# Nanobody against a Prevotellaceae TrkA-C domain protein: interface notes

Target, a TrkA-C domain-containing protein from Prevotellaceae (possibly one domain of it): MSSSWFIVLGEMSVLFICLYWYLQHNHERKFAVVIEHDSIEGLTLGKVEELISRRFVVREIRLADSSNCIVHPDDDTVLHHGDHLLIQARPHEIEPIIAFLGQRENTTK
Starting binder, a nanobody (VHH) of 113 residues: QVQLQESGGGLVQPGGSLRLSCAASGTDISRNIMGWYRQAPGKERELVASINSNGVAVYAESVEGRFTISRDNVKNTLYLQMNSLKPEDTAMYYCRDFFTDSWGQGTQVTVSS

Folding the sequences together gives this model.
Amino acid sequence: MSSSWFIVLGEMSVLFICLYWYLQHNHERKFAVVIEHDSIEGLTLGKVEELISRRFVVREIRLADSSNCIVHPDDDTVLHHGDHLLIQARPHEIEPIIAFLGQRENTTK
Amino acid sequence: QVQLQESGGGLVQPGGSLRLSCAASGTDISRNIMGWYRQAPGKERELVASINSNGVAVYAESVEGRFTISRDNVKNTLYLQMNSLKPEDTAMYYCRDFFTDSWGQGTQVTVSS
Repeated sequence: MSSSWFIVLGEMSVLFICLYWYLQHNHERKFAVVIEHDSIEGLTLGKVEELISRRFVVREIRLADSSNCIVHPDDDTVLHHGDHLLIQARPHEIEPIIAFLGQRENTTK
Repeated sequence: QVQLQESGGGLVQPGGSLRLSCAASGTDISRNIMGWYRQAPGKERELVASINSNGVAVYAESVEGRFTISRDNVKNTLYLQMNSLKPEDTAMYYCRDFFTDSWGQGTQVTVSS
């Protein structure tokens, strides 16, 4: 094997590490939050998305006063205390979103 | 009925600091979500920071670590402490009460050498 393939492998390894780190840093993740702040009560999903000014998607809402879920809720959906939101966002956005809305849901299956 | 009056804007050098104030009347800001917006020339108005009734704040990525939103519930006044100011922070800054959907008239912040 020539010394040139060691150089190519070295360069490919750096690129792979950089790509892996980039993907891990920016990979969107799903998490659940429970609405616990009274100032959120009665706001629409669209208003809350404006207030946070971050890119995230609410995929599902489990209603506090029923077993019903709203899949792919629209911006007119009204949020209530105790609602469970399944949210998809980038890793660095997760903690600010949780802190603003309420509390991270403890996952139990 | 609801009035929001911003103050504290001005001209400042890069790296400087300013504190904006928003005096509120006709509403109790301690129970409301409050926010600061800014609009630079030729750009759309953008949210800079918001604070909920529990004191939890969210910031735009461009200002995180440099700006701090706060309020004094006794004075019914919202604040924005702006540190490490950059030329791109130049804009008209607006206070908003999300409960009444009310806006102030704005205060100009200009960061230039």

Binder residues were numbered sequentially along the chain shown, not by an antibody scheme. Every structure and every comparison below was computed, with binding effects judged in silico from a model's view of the interface; nothing was measured at the bench.

## The site on the target

TrkA-C domains are best known from proteins that regulate potassium transport. The surface discussed here was built mostly from helices. One stretch held Ser39, Ile40, Lys47, Glu50, Leu51 and Ile52, and another held Pro96, Ile97, Ala99 and Phe100. Loop residues His37, Leu43, Ser53 and Arg54 completed it. The site was therefore largely greasy, with charges at Lys47, Glu50 and Arg54 and some polar character around His37 and Ser39.

The starting binder could not be placed on the target with confidence, so its own residues had no dependable contacts to list. Each step below changed one or two binder residues and was compared with the reference, meaning the best design up to that point.

## The far end of CDR2

The first step was Y59W, near the end of CDR2. It exchanged one large aromatic side chain for another, and no contact could be assigned to the original Tyr59. Predicted affinity was essentially unchanged, and the reference kept Tyr59. Trp59 could not be placed reliably either, so the contacts offered no explanation.

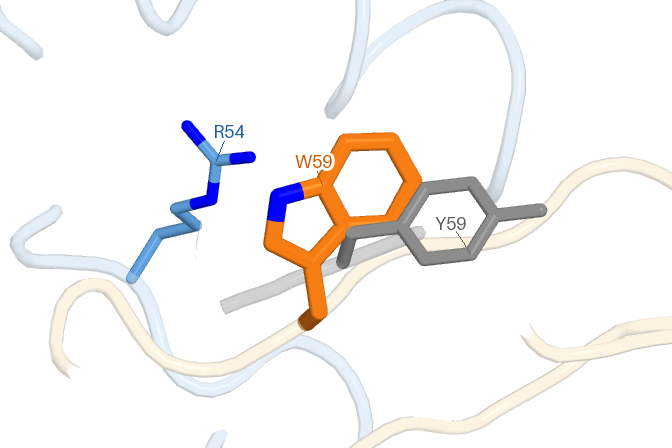
Close-up of Y59W, with the old side chain in gray, the new one in orange and the target's Arg54 in blue. Each close-up shows one of several predicted models, with close polar atoms joined by dashes; the discussion ignores those that don't recur across predictions.

Next came V58W/R96Q. The first change put a large aromatic ring in place of a small aliphatic side chain in CDR2; the second removed a positive charge from CDR3. Neither Val58 nor Arg96 had a dependable contact beforehand. The modelled interface deteriorated, and both changes were dropped. With no trustworthy placement before or after, the loss could not be assigned to either residue.

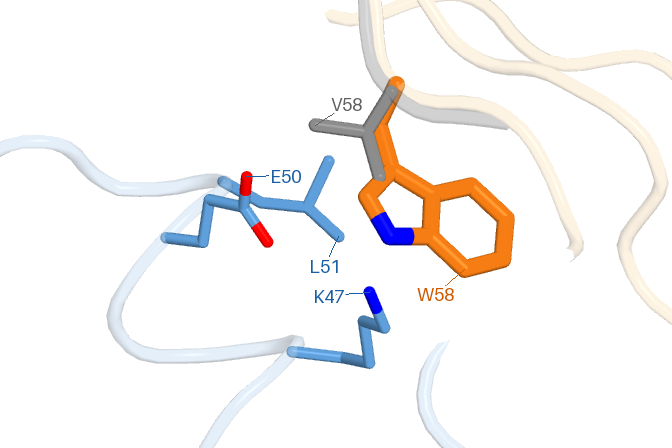
Close-up of V58W, with the old binder laid onto the new pose and the target's Lys47, Glu50 and Leu51 drawn.

V56I/V58F followed, enlarging two aliphatic positions of CDR2. Val56 and Val58 both started without an assignable contact. Predicted affinity rose, and both changes were carried into the reference. Ile56 now lay against the target's Ala99 and Phe100, while Phe58 reached Ile52, Arg54, Pro96, Ile97 and Phe100. A likely reason is that the two larger hydrophobic side chains covered more of this greasy surface, though the step did not show how much each contributed.

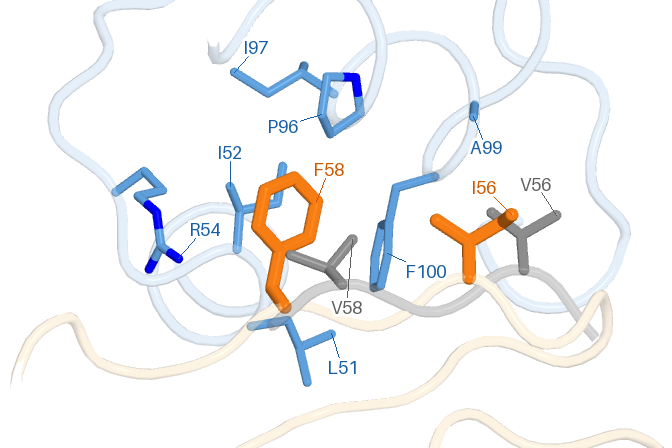
Close-up of V56I and V58F, with the target's Leu51, Ile52, Arg54, Pro96, Ile97, Ala99 and Phe100 drawn.

## CDR1 edge, CDR2 tip and CDR3

R31K tested the edge of CDR1, where Arg31 did no more than brush the target's Ser39. The prediction hardly moved, and Arg31 stayed. Lys31 made the same marginal contact. Both side chains are long and positively charged, and neither was closely engaged, which probably explains the tie.

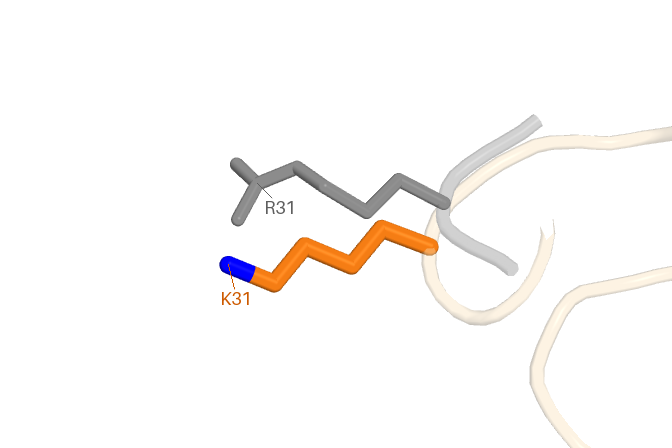
Close-up of R31K, with no target residue near enough to be drawn.

N54H/F99N paired the tip of CDR2 with CDR3. Asn54 had been hydrogen-bonded to the target's His37, whereas Phe99 had no lasting contact with the target. The modelled interface improved by a large margin, and the reference took on both changes. His54 now rested against His37, and the side chain of Asn99 formed a hydrogen bond to the backbone of Ser39. The inference is that a polar side chain at 99 could use a partner that Phe99 could not, but the gain belonged to the pair and was not divided between them.

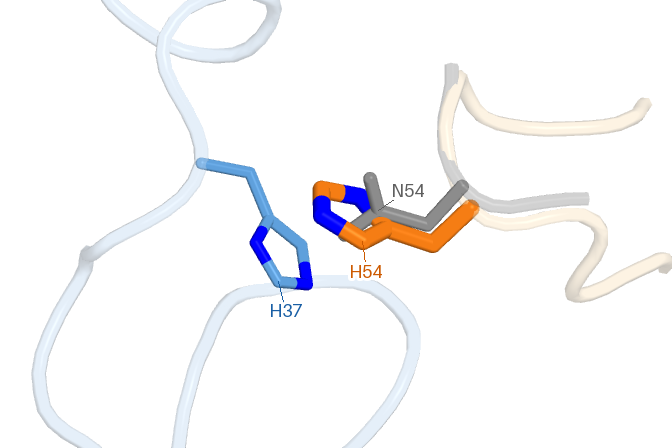
Close-up of N54H, with the target's His37 drawn.

## Position 58 and its neighbours

F58V/N99P altered both CDR2 and CDR3. Phe58 had covered the target's Ile52, Arg54, Pro96, Ile97 and Phe100, and Asn99 had held the backbone of Ser39. Predicted affinity fell steeply, so the reference retained Phe58 and Asn99. Val58 kept only Ile52 and Phe100, and Pro99 touched nothing consistently. New contacts from the binder's Leu47 to Ser53 and from Ser50 to Phe100 did not make up the difference. The smaller Val58 and the loss of the hydrogen bond at 99 both plausibly contributed.

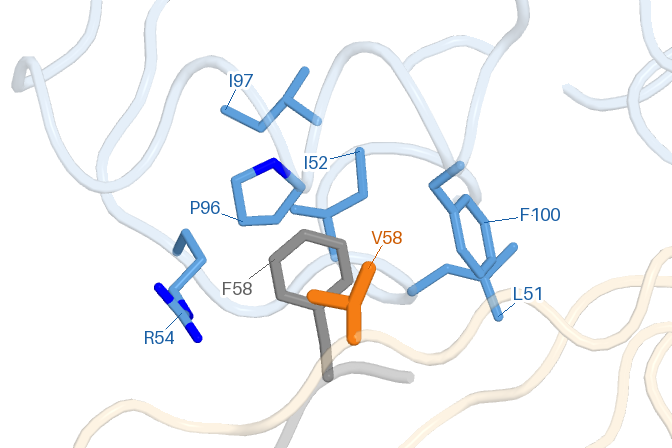
Close-up of F58V, with the target's Leu51, Ile52, Arg54, Pro96, Ile97 and Phe100 drawn.

S50L/F58Y kept an aromatic ring at 58 and placed a larger, greasy side chain at 50. Ser50, at the start of CDR2, had lain against the target's Leu51 while its side chain hydrogen-bonded to that residue's backbone. Phe58 still covered its five target residues. The result was a large predicted loss, and neither change was kept. The model no longer placed the binder with confidence, leaving no new contacts to read. Leu50 could not have replaced the side-chain hydrogen bond of Ser50, which may be part of the reason; the share due to Tyr58 was not separable.

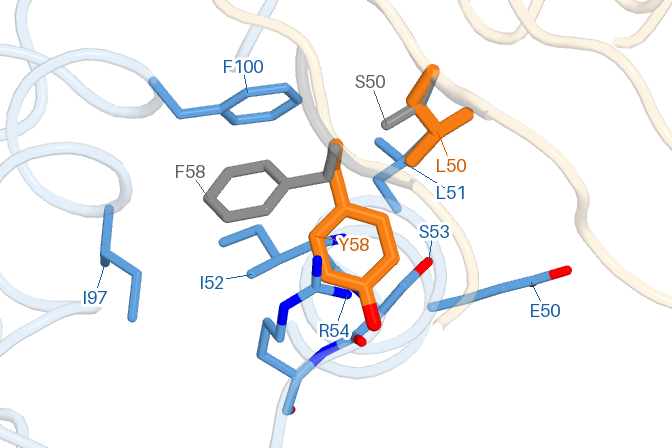
Close-up of S50L and F58Y, laid onto the earlier design's pose, with the target's Glu50, Leu51, Ile52, Ser53, Arg54, Ile97 and Phe100 drawn.

I33E/F58Y joined the same aromatic change to one in CDR1. Ile33 had sat against the target's Ser39, Leu51 and Phe100, and Phe58 was engaged as before. The modelled interface again deteriorated severely, and the reference was left as it was. Confidence in the placement disappeared here too. A negative charge at 33, where Ile33 had met Leu51 and Phe100, was a probable cause, but Tyr58 was present as well and the step did not isolate either.

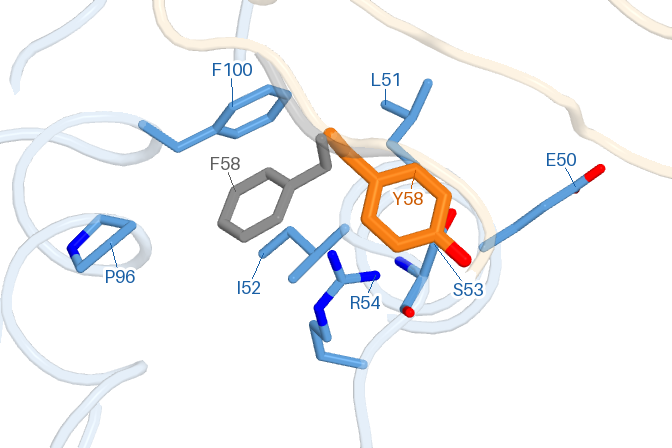
Close-up of F58Y, laid onto the earlier design's pose, with the target's Glu50, Leu51, Ile52, Ser53, Arg54, Pro96 and Phe100 drawn.

## CDR3 position 98 and CDR1 position 33

F98I replaced an aromatic ring in CDR3 with a branched aliphatic side chain. Phe98 had touched only the target's Leu51. Predicted affinity rose, and Ile98 entered the reference. It contacted Leu43, Lys47 and Leu51. Elsewhere, the side chain of Asn52 gained a hydrogen bond to the backbone of Ala99, and Asn99 added contact with Ser39, while the salt bridge between the binder's Arg96 and the target's Glu50 was lost. As the only change made, F98I could be credited with the gain; the more compact Ile98 probably suited the aliphatic surroundings better than a ring.

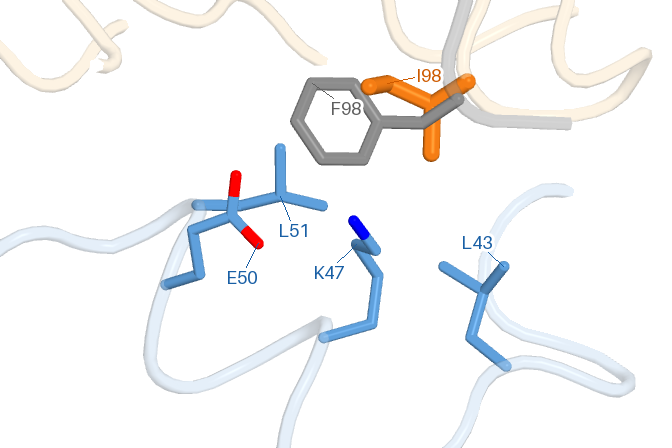
Close-up of F98I, with the target's Leu43, Lys47, Glu50 and Leu51 drawn.

I33V/I98Y trimmed the CDR1 position and returned an aromatic side chain to 98. Ile33 had been in contact with the target's Ser39, Leu51 and Phe100, and Ile98 with Leu43, Lys47 and Leu51. A large drop in predicted affinity followed, and both isoleucines stayed. Val33 no longer met Phe100, and Tyr98 touched only Leu51, as Phe98 had. New hydrogen bonds from Ser53 to the target's Ser39 and from His54 to His37 did not offset the loss. Reduced hydrophobic contact at the two positions was the likely reason, with their shares unresolved.

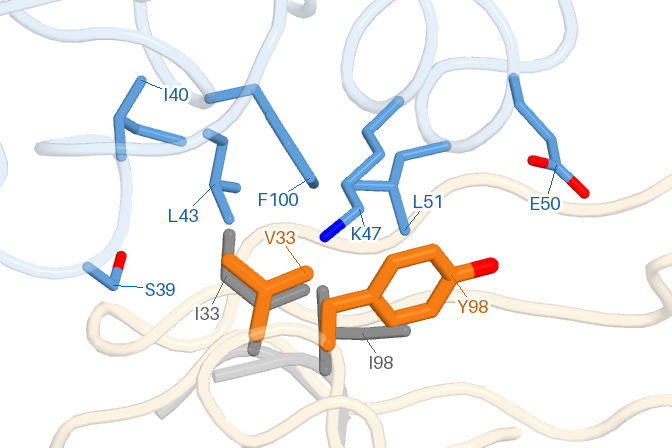
Close-up of I33V and I98Y, with the target's Ser39, Ile40, Leu43, Lys47, Glu50, Leu51 and Phe100 drawn.

## The middle of CDR2 and its supports

I51Y/I56V changed two CDR2 positions of different standing. Ile51 had only grazed the target's Phe100, while Ile56 lay against Ala99 and Phe100. The prediction was nearly level with the reference, which kept both original residues. Tyr51 had no lasting contact, and Val56 met the same two target residues as Ile56. Little contact was at stake in either change, which fits the result, although small opposing effects could not be excluded.

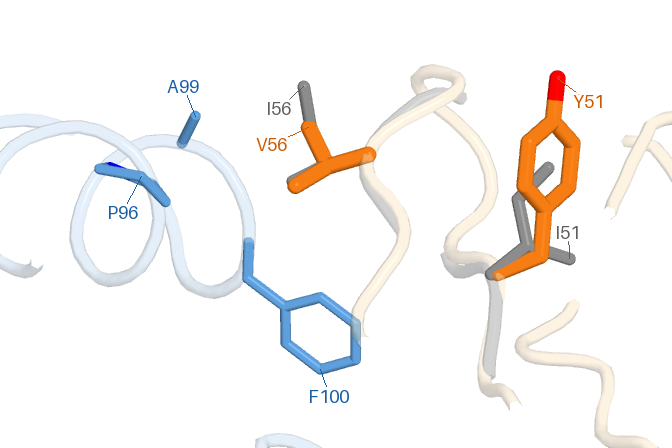
Close-up of I51Y and I56V, with the target's Pro96, Ala99 and Phe100 drawn.

I33W/N52Y introduced two large aromatic side chains, one in CDR1 and one in CDR2. Ile33 had its contacts with the target's Ser39, Leu51 and Phe100. Asn52 lay against Phe100, with its side chain hydrogen-bonded to the backbone of Ala99 and Phe100. The modelled interface became far worse, and the pair was rejected. The binder settled in a different position. Trp33 touched Ser39, Leu43, Leu51 and Phe100 and hydrogen-bonded to the backbone of Ser39, but Tyr52 met only Ser39. Arg96 regained its salt bridge with Glu50, Asp101 formed one with Lys47, and the backbone of Ile98 hydrogen-bonded to Lys47. Against this, Ser50 lost its contacts with Leu51, and His54 left His37. The added bulk probably forced the shift, and the new contacts did not compensate.

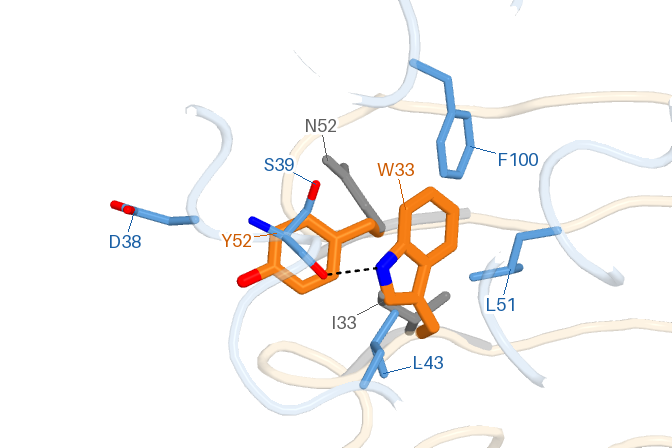
Close-up of I33W and N52Y, with the old binder laid onto the new pose and the target's Asp38, Ser39, Leu43, Leu51 and Phe100 drawn.

I98L/N99G probed two adjacent CDR3 residues. Ile98 had touched the target's Leu43, Lys47 and Leu51; Asn99 had been in contact with Ser39 and hydrogen-bonded to its backbone through the side chain. Predicted affinity fell, and the reference did not change. Leu98 lost Leu43, and Gly99 had no stable contact. Glycine has no side chain with which to replace that of Asn99, a plausible cause, though the change at 98 could also have counted.

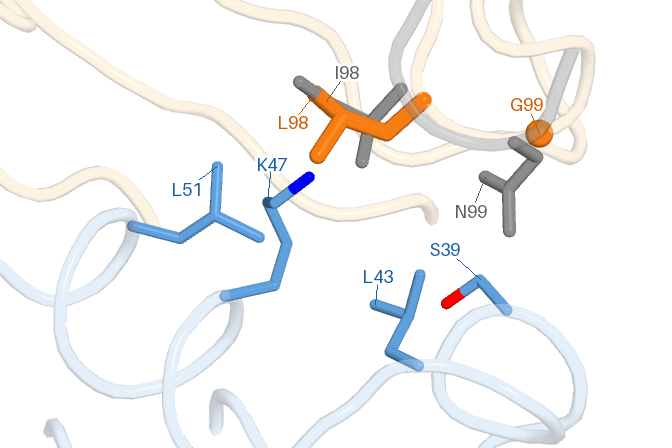
Close-up of I98L and N99G, with the target's Ser39, Leu43, Lys47 and Leu51 drawn.

N52I examined position 52 alone, putting an aliphatic side chain where Asn52 had contacted the target's Phe100 and hydrogen-bonded to the backbone of Ala99 and Phe100. The predicted loss was large, and Asn52 remained. The binder's Ile52 gained contact with His37 and Ile40 and kept Phe100, while His54 hydrogen-bonded to His37. Meanwhile Ile33 lost Phe100 and Ile98 lost Leu43. Since an isoleucine side chain cannot form hydrogen bonds, the missing polar contacts were the likeliest reason that extra greasy contact did not help.

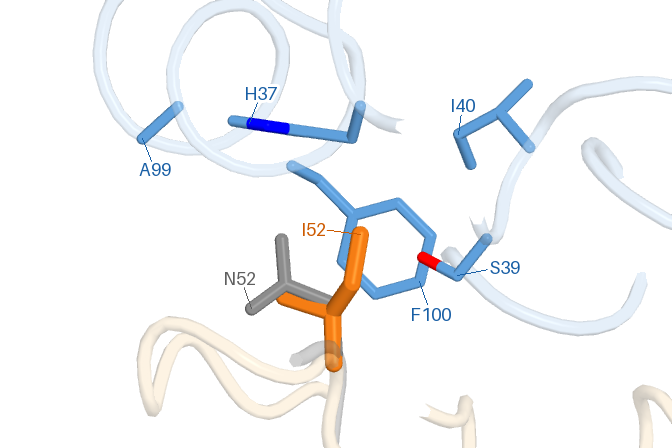
Close-up of N52I, with the target's His37, Ser39, Ile40, Ala99 and Phe100 drawn.

N32L/S50R combined a marginal CDR1 position with a close CDR2 one. Asn32 had only skimmed the target's Ser39, whereas Ser50 lay against Leu51 and hydrogen-bonded to its backbone. Predicted affinity dropped sharply, and the reference kept Asn32 and Ser50. The binder could no longer be placed with confidence. A long, charged arginine was probably hard to fit where the small Ser50 had sat, but N32L was not tested separately.

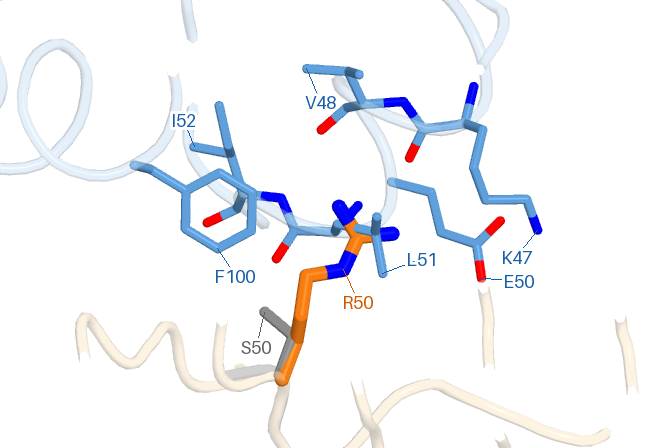
Close-up of S50R, laid onto the earlier design's pose, with the target's Lys47, Val48, Glu50, Leu51, Ile52 and Phe100 drawn.

N52M/S53R placed a long, mostly greasy side chain at 52 and a charged one beside it. Asn52 still had its contact with the target's Phe100 and its hydrogen bonds to the backbone of Ala99 and Phe100; Ser53 had little more than a glancing touch on Ser39. The modelled interface deteriorated strongly, and neither change was adopted. Met52 touched His37 and Phe100 without the hydrogen bonds, Arg53 found no lasting partner, and His54 came away from His37. The lost polar contacts at 52 offered a reasonable explanation, with some doubt left by S53R.

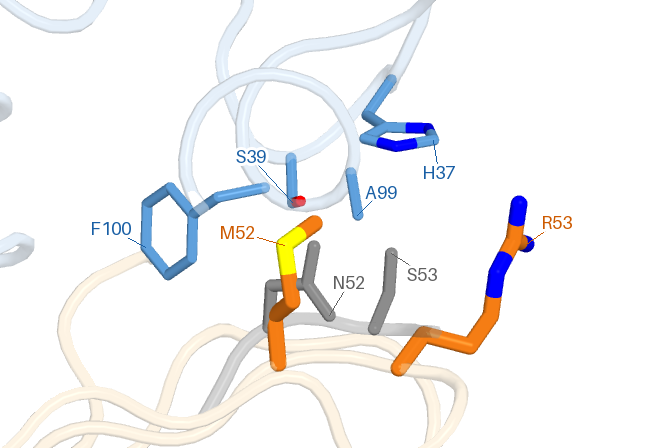
Close-up of N52M and S53R, with the target's His37, Ser39, Ala99 and Phe100 drawn.

## The outer part of CDR2, with position 98

H54S/F58W changed the tip of CDR2 and its aromatic position. His54 had rested against the target's His37, and Phe58 had covered Ile52, Arg54, Pro96, Ile97 and Phe100. The predicted outcome was far worse, and the reference held on to both residues. Ser54 only skimmed His37, as might be expected from its smaller size. Trp58 touched all five of Phe58's partners, so the contacts alone did not account for so large a loss or show which change mattered more.

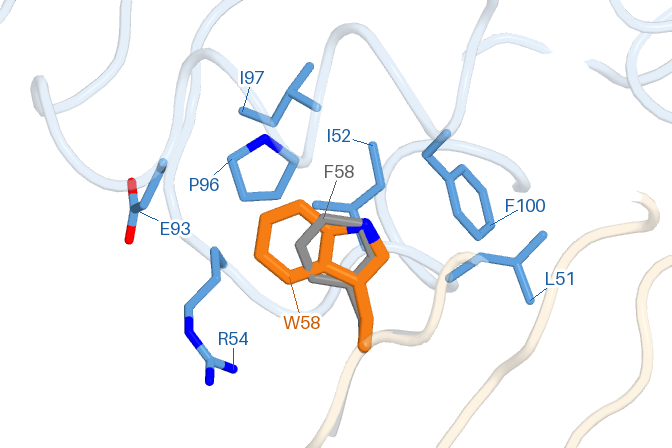
Close-up of F58W, with the target's Leu51, Ile52, Arg54, Glu93, Pro96, Ile97 and Phe100 drawn.

F58Y/I98V made two conservative changes, adding a hydroxyl group at 58 and shortening the side chain at 98. Phe58 had its usual five partners, and Ile98 had Leu43, Lys47 and Leu51. Predicted affinity fell by a wide margin, and the reference stood. Tyr58 remained against Ile52, Arg54, Pro96 and Phe100, and its side chain hydrogen-bonded to the backbone of Ile97. Val98 kept Lys47 and Leu51 but lost Leu43, probably because it is shorter. These modest differences did not fully explain the size of the drop.

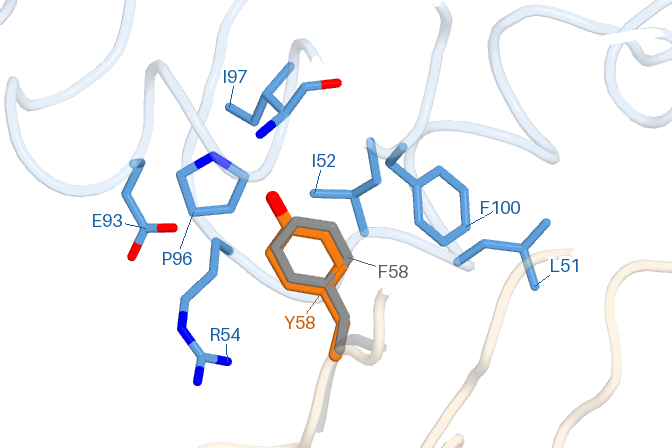
Close-up of F58Y, with the target's Leu51, Ile52, Arg54, Glu93, Pro96, Ile97 and Phe100 drawn.

I56V tested position 56 alone. Ile56 had lain against the target's Ala99 and Phe100. The predicted result was practically the same, and Ile56 was retained. Val56 met the same two residues, so the extra carbon of isoleucine probably added little here.

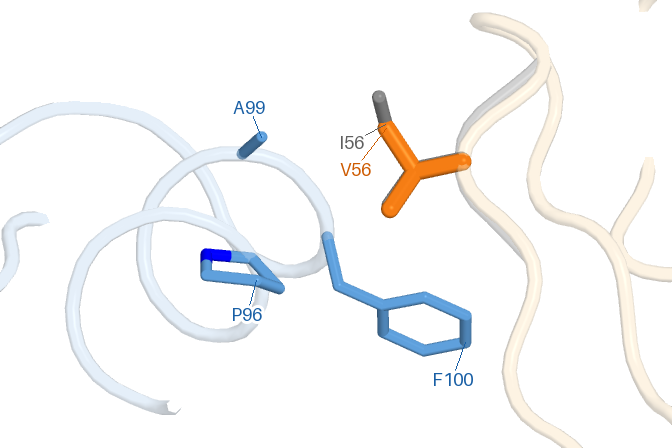
Close-up of I56V, with the target's Pro96, Ala99 and Phe100 drawn.

## The final design

The best design overall was the reference set by F98I. It carried V56I, V58F, N54H, F99N and F98I relative to the start, and its predicted interface was far better and confidently placed.

Final binder: QVQLQESGGGLVQPGGSLRLSCAASGTDISRNIMGWYRQAPGKERELVASINSHGIAFYAESVEGRFTISRDNVKNTLYLQMNSLKPEDTAMYYCRDINTDSWGQGTQVTVSS

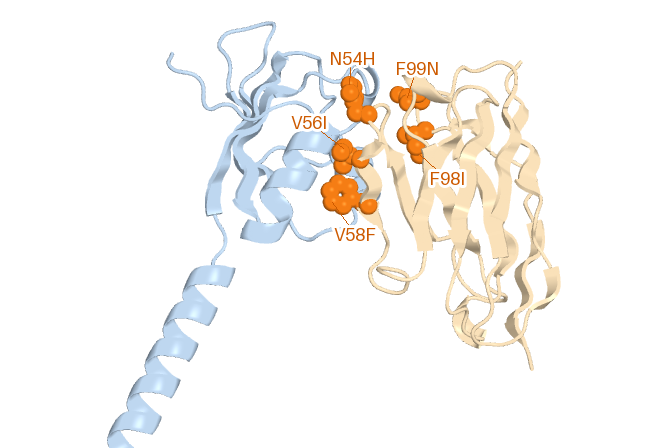
The whole final complex, with the target in pale blue, the binder in pale orange and the side chains that differ from the start as orange spheres.

Unchanged residues also supported the modelled interface. Framework Tyr37 hydrogen-bonded to the target's Glu50, Leu47 lay against Glu50 and Leu51, and Glu64 formed a salt bridge with Arg54, which also received a hydrogen bond from the backbone of Tyr59. One possible weakness was Arg96, whose positive charge lay close to that of Lys47.

## What this target wants from a binder

The predictions favored a binder that covered the greasy helix surface and also satisfied a few polar partners. Position 58 favored phenylalanine against Ile52, Arg54, Pro96, Ile97 and Phe100. Valine, tyrosine and tryptophan all appeared in losing pairs there, tyrosine with three different partners, though none was tested alone on the improved design. Position 98 favored isoleucine: it beat phenylalanine in a direct test, while tyrosine, leucine and valine fared worse in combination. At 33, isoleucine remained the safest choice, since valine, glutamate and tryptophan all came with losses, again in pairs.

Position 52 favored asparagine, whose side chain hydrogen-bonded to the backbone of Ala99 and Phe100. Isoleucine alone brought a large loss, and the pairs containing methionine or tyrosine agreed. Position 50 favored the small, polar serine near Leu51; leucine and arginine were each part of a pair that lost the confident placement. Asparagine at 99 and histidine at 54 arrived together with a large gain, and later pairs that replaced either one lost ground, so both are worth keeping, even if their separate worth is unsettled.

Other positions were more forgiving. Isoleucine and valine were nearly interchangeable at 56, as were arginine and lysine at 31. Tyrosine at 51 was tolerated alongside valine at 56. The Y59W result said little, because it came before the binder could be placed with confidence.

For further designs, the predictions advise against trading the hydrogen bonds of Asn52 for greasy contact, and against bulk or charge at 50. They also suggest caution with even modest changes at 58 and 98. More contacts did not always mean a better predicted interface; keeping the right polar partners while covering the hydrophobic surface appeared to matter more.